Target, ribosomal-protein-alanine N-acetyltransferase from Methanococcus: MEKVVIRNARKNDINEIMNIEYDSFDEGISESRNAFLNRILTFSDGFLVLEVNSKVSGYISSEIWEYLENIDEKMFDLDHDIKKVHNSNGSELYVSSIGVLKEHRKKGYGNLLFTELIKRITKKYKISSMILTVSEKWNDAIKLYEKNGFKEISRIKEFFEDDECSDGILMRKYI

Starting minibinder, 75 residues: MADLTTEERKAAQRELAAKAAEILADSGDEDGELTIFPKKNSIPVNFKTADEEAAERLDAVVDEMDKIRPRRRRR

Backbone model:
Amino acid sequence: MEKVVIRNARKNDINEIMNIEYDSFDEGISESRNAFLNRILTFSDGFLVLEVNSKVSGYISSEIWEYLENIDEKMFDLDHDIKKVHNSNGSELYVSSIGVLKEHRKKGYGNLLFTELIKRITKKYKISSMILTVSEKWNDAIKLYEKNGFKEISRIKEFFEDDECSDGILMRKYI
Amino acid sequence: MADLTTEERKAAQRELAAKAAEILADSGDEDGELTIFPKKNSIPVNFKTADEEAAERLDAVVDEMDKIRPRRRRR
């Protein structure tokens, strides 16, 4: 039986987080070391890591936005500066990234990270909604978000710089 | 720089990876690590070191690598 622990990320987790990032995402989609450091330092309550047998094996990152019905798609840019947009008094939680090491996928750990984030954030912050983007090609991630109550609200044409220039699906959940 | 071919980008990243290895070797941190992740269009690297001066220099190398990667969008 694997020992699973979820906790707030610390600055010293950055190397393990970048291993997960490069394991999980193509080079056109993976985000920079500096972006993840800024997220940990700016909003540690919204940045969780999952340990399997004491080894950091998954993460989820987020930030709080002021709610807007119509959101500028630039808000979803990779590597955007969390310090410029995060507002602890906002009411919408943006889930910016989630990753799990390949050897630990299909064990429900992505869902566990997601549900634990919601639980911890809603206990401490006044969140009324959550928002994210996902590639139209990531069917398992889309199913995960739908299972957690997210619904598609729009699409951003050719949002991702993969070979197919896939659309980004904008999904929102009201709490 | 935005117009680098895949091969030109990888060649530049190989040079940066060699620079990272030199920085780590010069630090004397025998427990230091350099990890290379070969991808279709790039060769990102990650590092681990307890030497703070080396870490600052390695951060700069990673920043240079990030500047020559393909354009990125949210997934």

The site ran from a helical face of the target, bearing Asn15, Asn19, Tyr22 and Arg33, to acidic loops around Glu27 and Glu161. The binder met it with two strands, their connecting loop, its second helix and an arginine-rich tail. All structures and binding effects here were predicted, not measured.

Each design was built from and compared with the reference, the best design up to that point. Residues belong to the binder unless assigned to the target.

## Design 1: positions 48 and 72

Mutating lysine 48 to serine and arginine 72 to lysine left predicted affinity about level. Strand position 48 only grazed target Asn15 with either side chain. In the tail, Lys72 stayed against target Glu161 but lacked the earlier backbone hydrogen bond.

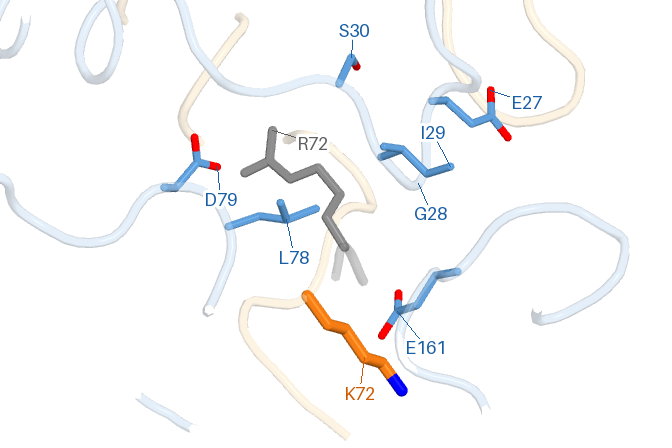
Arginine 72 to lysine near target Glu27, Gly28 and Glu161, with the old side chain gray, the new one orange and target residues blue. Throughout, dashed lines are the polar contacts of just the one model drawn; the text goes by what most predictions agree on, which may be fewer bonds.

## Design 2: positions 70 and 74

With proline 70 changed to histidine and arginine 74 to asparagine, the design performed much like the reference in silico. His70 left target Glu27 for Glu31 and Ser32 and hydrogen-bonded to target Asp79. Losses may have offset this: position 74 left target Phe159, and Arg69 gave up its bonds to the target backbone.

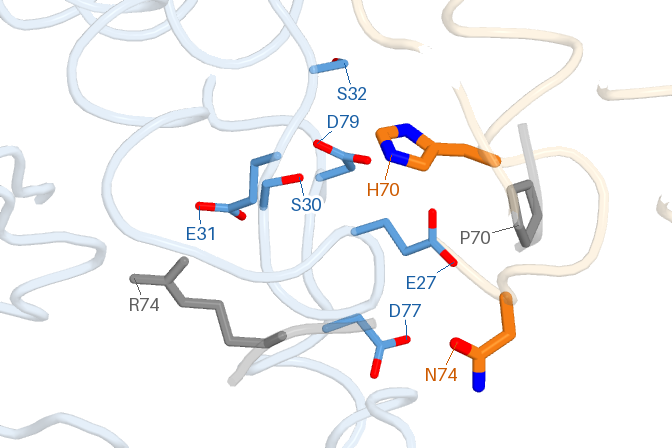
Proline 70 to histidine and arginine 74 to asparagine near target Glu31, Asp77 and Asp79, with the old binder overlaid on the new pose.

## Design 3: positions 37 and 75

Phenylalanine 37 to leucine, with arginine 75 to methionine, was expected to give a weaker binder. The variant could not be placed reliably. Phe37, in the first strand, had rested against target Asn19 and Tyr22, while Arg75 had no steady partner, so losing the aromatic ring was the more obvious suspect.

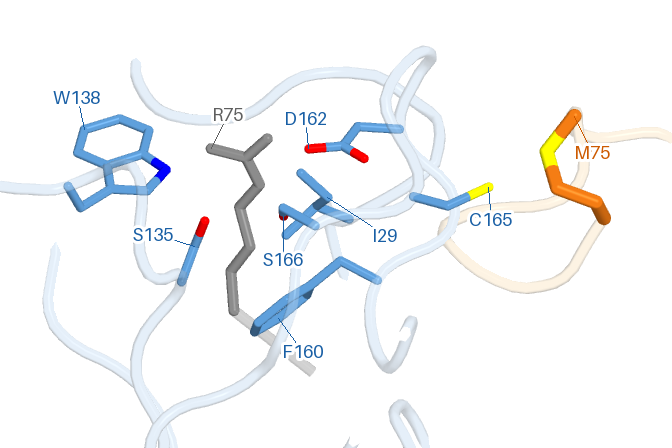
Arginine 75 to methionine, overlaid on the earlier pose near target Ile29, Trp138 and Phe160.

## Design 4: positions 41 and 62

Predicted affinity decreased on mutating asparagine 41 to arginine and valine 62 to phenylalanine, and the binding pose became uncertain. Asn41 had hydrogen-bonded to target Glu27 through both backbone and side chain, and helical Val62 had touched target Arg33. Either larger replacement may have fitted poorly.

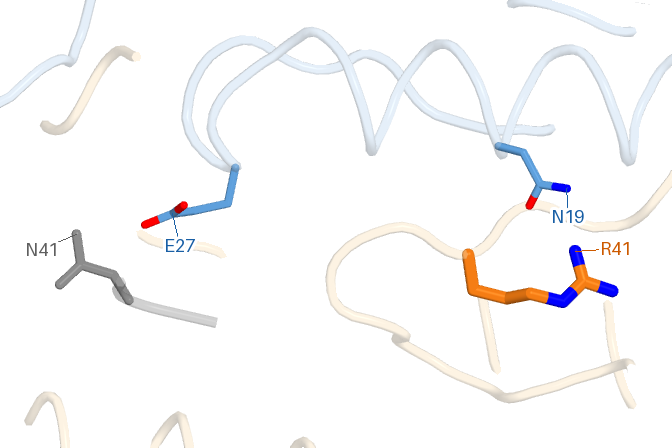
Asparagine 41 to arginine, overlaid on the earlier pose near target Asn19 and Glu27.

## Design 5: positions 15 and 45

The design carrying glutamate 15 to alanine and valine 45 to proline underperformed in silico, with no dependable pose. Glu15, in the first helix, had no steady target contact, and Val45, in the second strand, only brushed target Tyr22. These contacts did not explain the loss.

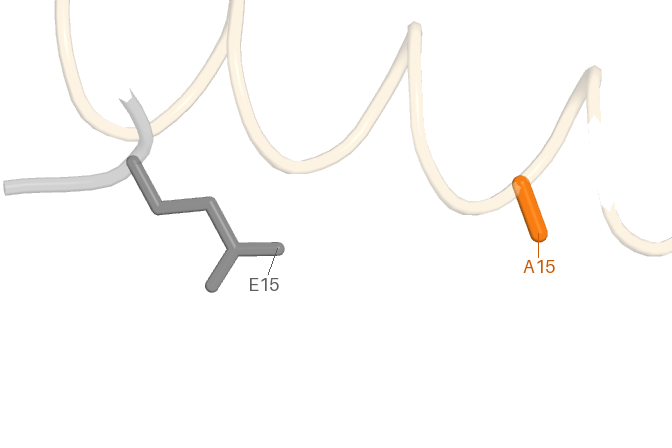
Glutamate 15 to alanine, overlaid on the earlier pose, with no target residue close enough to draw.

## Design 6: position 72

Arginine 72 to lysine alone made little difference to predicted affinity. As in design 1, lysine kept the positive charge beside target Glu161 without the backbone hydrogen bond, suggesting that this bond contributed little.

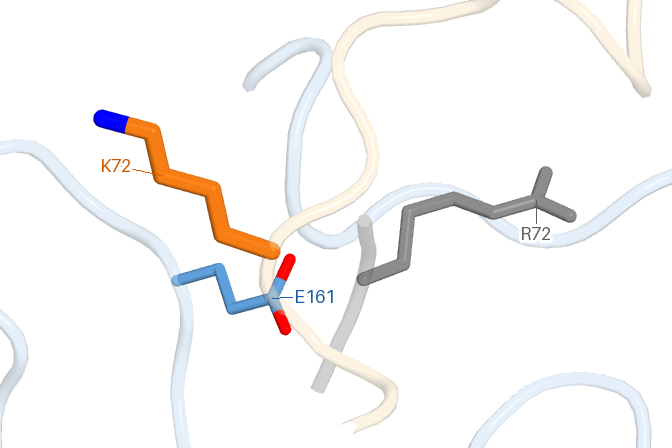
Arginine 72 to lysine beside target Glu161, with the old binder overlaid on the new pose.

## Design 7: positions 73 and 75

Changing arginine 73 to tyrosine and arginine 75 to histidine gave a binder expected to be about as strong as the reference. Contact between position 73 and target Glu161 faded, and His75 just reached target Glu73. The tail seemed loosely engaged at this stage.

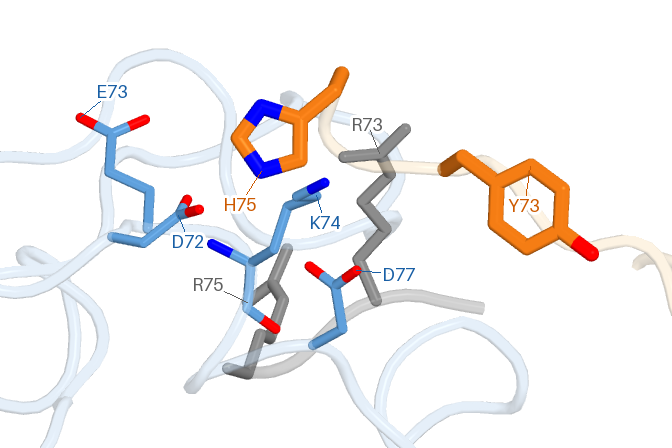
Arginine 73 to tyrosine and arginine 75 to histidine near target Glu73 and Asp77, with the old binder overlaid on the new pose.

## Design 8: positions 40 and 44

Lysine 40 to proline and proline 44 to leucine increased predicted affinity greatly, and both were carried into a new reference. Pro40 surrendered a salt bridge to target Asp163 and only skimmed target Glu27, while Leu44 kept the contact with target Tyr22. Asn46 newly leaned against target Asn15, and Arg75 against target Phe25. Proline may have stiffened the loop between the strands, or leucine may have covered the tyrosine ring better; neither was tested alone.

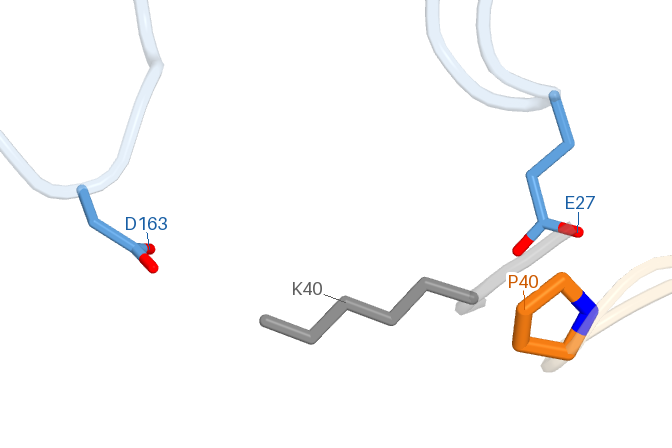
Lysine 40 to proline near target Glu27 and Asp163.

## Design 9: positions 47 and 66

Phenylalanine 47 to leucine, paired with aspartate 66 to glutamate, underperformed in silico. Leu47 made a backbone hydrogen bond to target Asn15 but lost the ring's contact with target Arg33, which Val62 also left. Helical Glu66 stayed beside target Ser32 and added a hydrogen bond to target Tyr22. The new bonds apparently did not make up for uncovering the arginine.

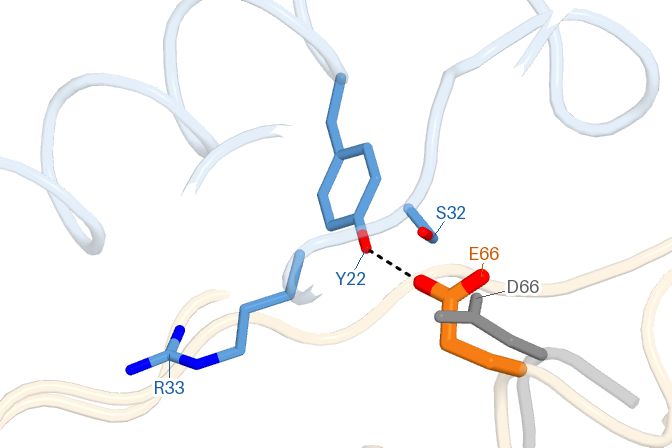
Aspartate 66 to glutamate near target Tyr22, Ser32 and Arg33.

## Design 10: positions 47 and 69

Combining phenylalanine 47 to leucine with arginine 69 to glutamate decreased predicted affinity sharply and left no reliable pose. Arg69, at the start of the tail, had hydrogen-bonded to the backbone of target Glu27 and Ser30. Glutamate cannot donate such bonds and would bring negative charge to an acidic loop, probably compounding the loss of Phe47 from target Arg33.

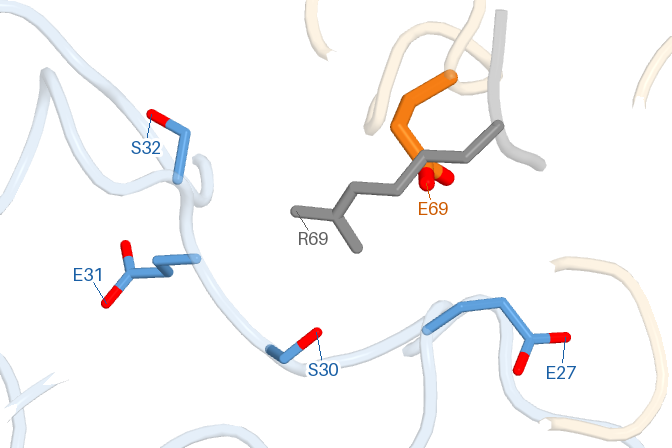
Arginine 69 to glutamate near target Glu27, Ser30 and Glu31.

## Design 11: positions 47 and 69

With phenylalanine 47 changed to asparagine and arginine 69 to leucine, the design was expected to be a much weaker binder. Asn47 found no steady partner, and Leu69 exchanged the bonds to the target loop for contact with target Tyr22. The binder shifted, and Lys39 and Asn41 lost hydrogen bonds too. Phe47, Arg69 or both seemed to hold it in register.

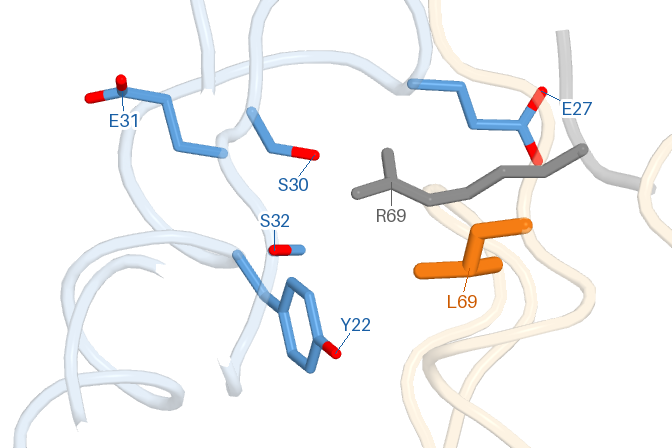
Arginine 69 to leucine near target Tyr22, Glu27 and Ser30.

## Design 12: position 59

Aspartate 59 to phenylalanine outperformed the reference in silico and replaced it. On the second helix, a salt bridge to target Arg33 gave way to a ring lying against target Arg33 and Asn34. Exposed salt bridges compete with water, so covering this surface with a large nonpolar group was plausibly worth more.

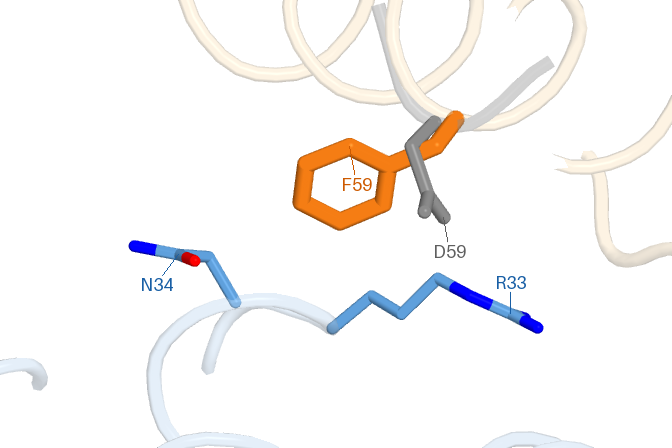
Aspartate 59 to phenylalanine beside target Arg33 and Asn34.

## Design 13: positions 39 and 72

Predicted affinity increased with lysine 39 to arginine and arginine 72 to leucine, making this the reference. Arg39 preserved lysine's hydrogen bond to the target Tyr22 backbone and its contact with target Glu27. Leu72 matched what Arg72 had been doing by then, pairing backbones with target Gly28 and touching target Ile29 and Glu161. Ser42 gained a backbone bond to target Glu27, while Phe37 left target Asn19. Leucine may suit the nonpolar isoleucine, but such similar contacts left the gain largely unexplained.

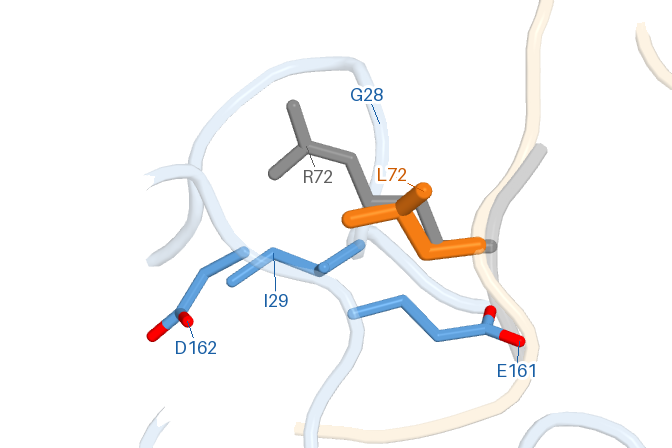
Arginine 72 to leucine near target Gly28, Ile29 and Glu161.

## Design 14: positions 45 and 74

Valine 45 to proline and arginine 74 to histidine yielded an expected stronger binder, which became the reference. Pro45 made a backbone hydrogen bond to target Tyr22, which valine had only grazed. His74 traded salt bridges with target Glu73 and Asp77 for a hydrogen bond to the latter. It still lay against target Phe159 and Phe160 and bonded to the former's backbone. Asn46 tightened on target Asn15, although Arg39 and Phe47 lost hydrogen bonds. Proline 45 had also appeared in design 5, so its effect may depend on the surrounding sequence.

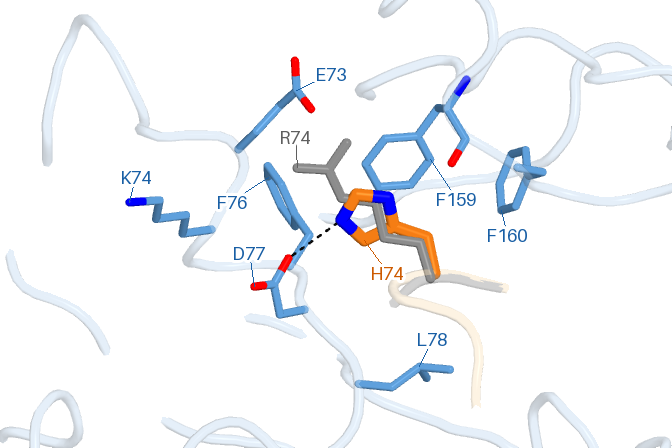
Arginine 74 to histidine near target Asp77, Phe159 and Phe160.

## Design 15: position 59

Phenylalanine 59 to proline underperformed by a wide margin in silico. The ring had been covering target Asn34 and Leu37, whereas proline made no steady contact and may also have distorted the helix. Together with design 12, this pointed to a real preference for a large side chain here.

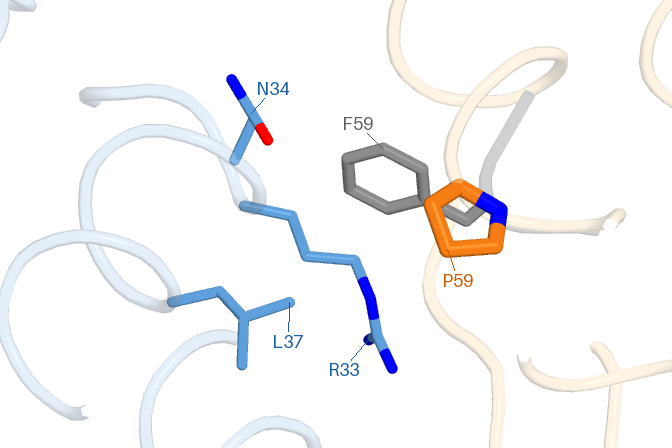
Phenylalanine 59 to proline near target Arg33, Asn34 and Leu37.

## Design 16: positions 47 and 73

A large decrease in predicted affinity followed phenylalanine 47 to leucine and arginine 73 to histidine. No trustworthy pose emerged. Phe47 had held target Arg33 through its ring and backbone, and Arg73 had formed a salt bridge with target Asp77 and backbone bonds to target Leu78 and Glu161. Shorter, mostly neutral histidine would struggle to keep that bridge, though either mutation could have been responsible.

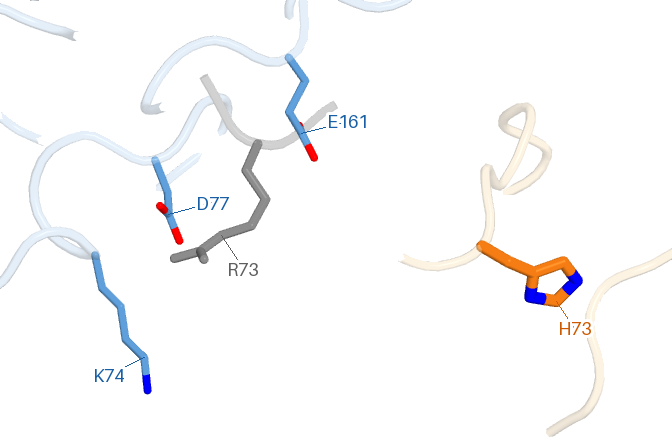
Arginine 73 to histidine, overlaid on the earlier pose near target Lys74, Asp77 and Glu161.

## Design 17: positions 45 and 71

The design with proline 45 changed to threonine and arginine 71 to histidine was expected to be a weaker binder. Thr45 lost the backbone bond to target Tyr22. His71 only brushed target Gly28 and Asp79, where arginine had made close contact and a salt bridge, respectively. Gains at Arg39, Arg69 and Leu72 apparently fell short of compensating.

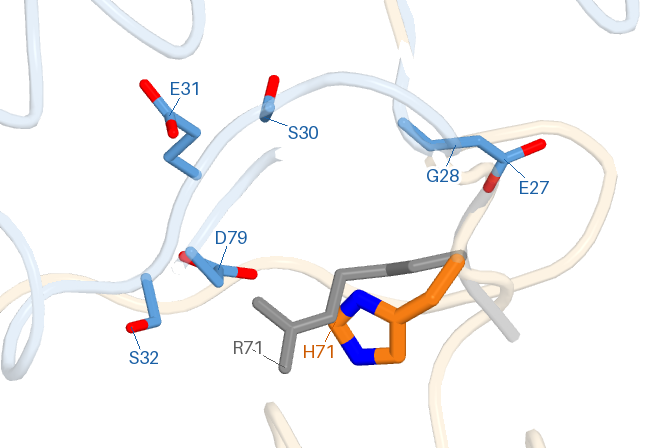
Arginine 71 to histidine near target Gly28 and Asp79.

## Design 18: positions 41 and 74

Asparagine 41 to tyrosine with histidine 74 to leucine decreased predicted affinity steeply. Tyr41 lay against target Glu27 and kept the backbone hydrogen bond, but lost the side-chain one. Leu74 held none of histidine's contacts with target Asp77, Phe159 and Phe160. Both mutations removed well-placed polar groups, a likely cause.

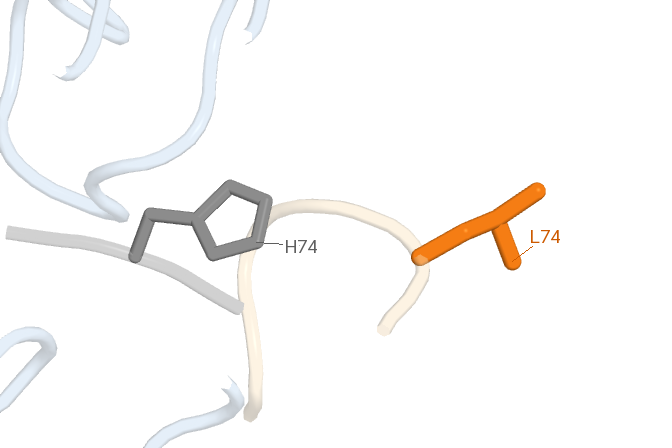
Histidine 74 to leucine, with the old binder overlaid on the new pose and no target residue close enough to draw.

## The final design

Design 14 was best overall: MADLTTEERKAAQRELAAKAAEILADSGDEDGELTIFPRPNSILPNFKTADEEAAERLFAVVDEMDKIRPRLRHR

It differed from the start at Arg39, Pro40, Leu44, Pro45, Phe59, Leu72 and His74. It was expected to be a much stronger binder, and its interface was predicted with confidence.

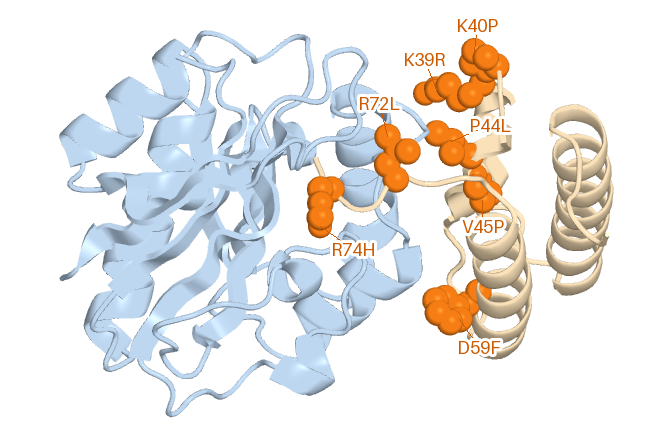
The final complex, with the target pale blue, the binder pale orange and side chains differing from the start as orange spheres.

## What the target wants

The predictions favored aromatic and nonpolar cover on the target's helical face: Phe37 and Leu44 against target Tyr22, Phe47 and Val62 against target Arg33, and Phe59 against target Asn34 and Leu37. Evidence was cleanest for Phe59, whose position was varied alone. Every design replacing Phe47 underperformed, though always with a second mutation. Prolines at 40 and 45 each belonged to a favored pair, and Asn46, never mutated, hydrogen-bonded to target Asn15, Asn19 and Arg33.

Along the acidic loops, the predictions favored hydrogen-bond donors and selected positive charges: Asn41 and Ser42 at target Glu27, Arg69 at the neighboring target backbone, Arg71 at target Asp79, and Arg73 and His74 at target Asp77. Arg75 ended up bridging target Glu21 and Glu31, while position 72 needed no charge. Tail mutations were tolerated early but accompanied losses once the tail was closely engaged.

The changes to avoid, by these predictions, were proline at 59 and, less certainly because they came in pairs, smaller residues at 37 or 47, bulky ones at 41 or 62, acidic or nonpolar ones at 69, and leucine at 74.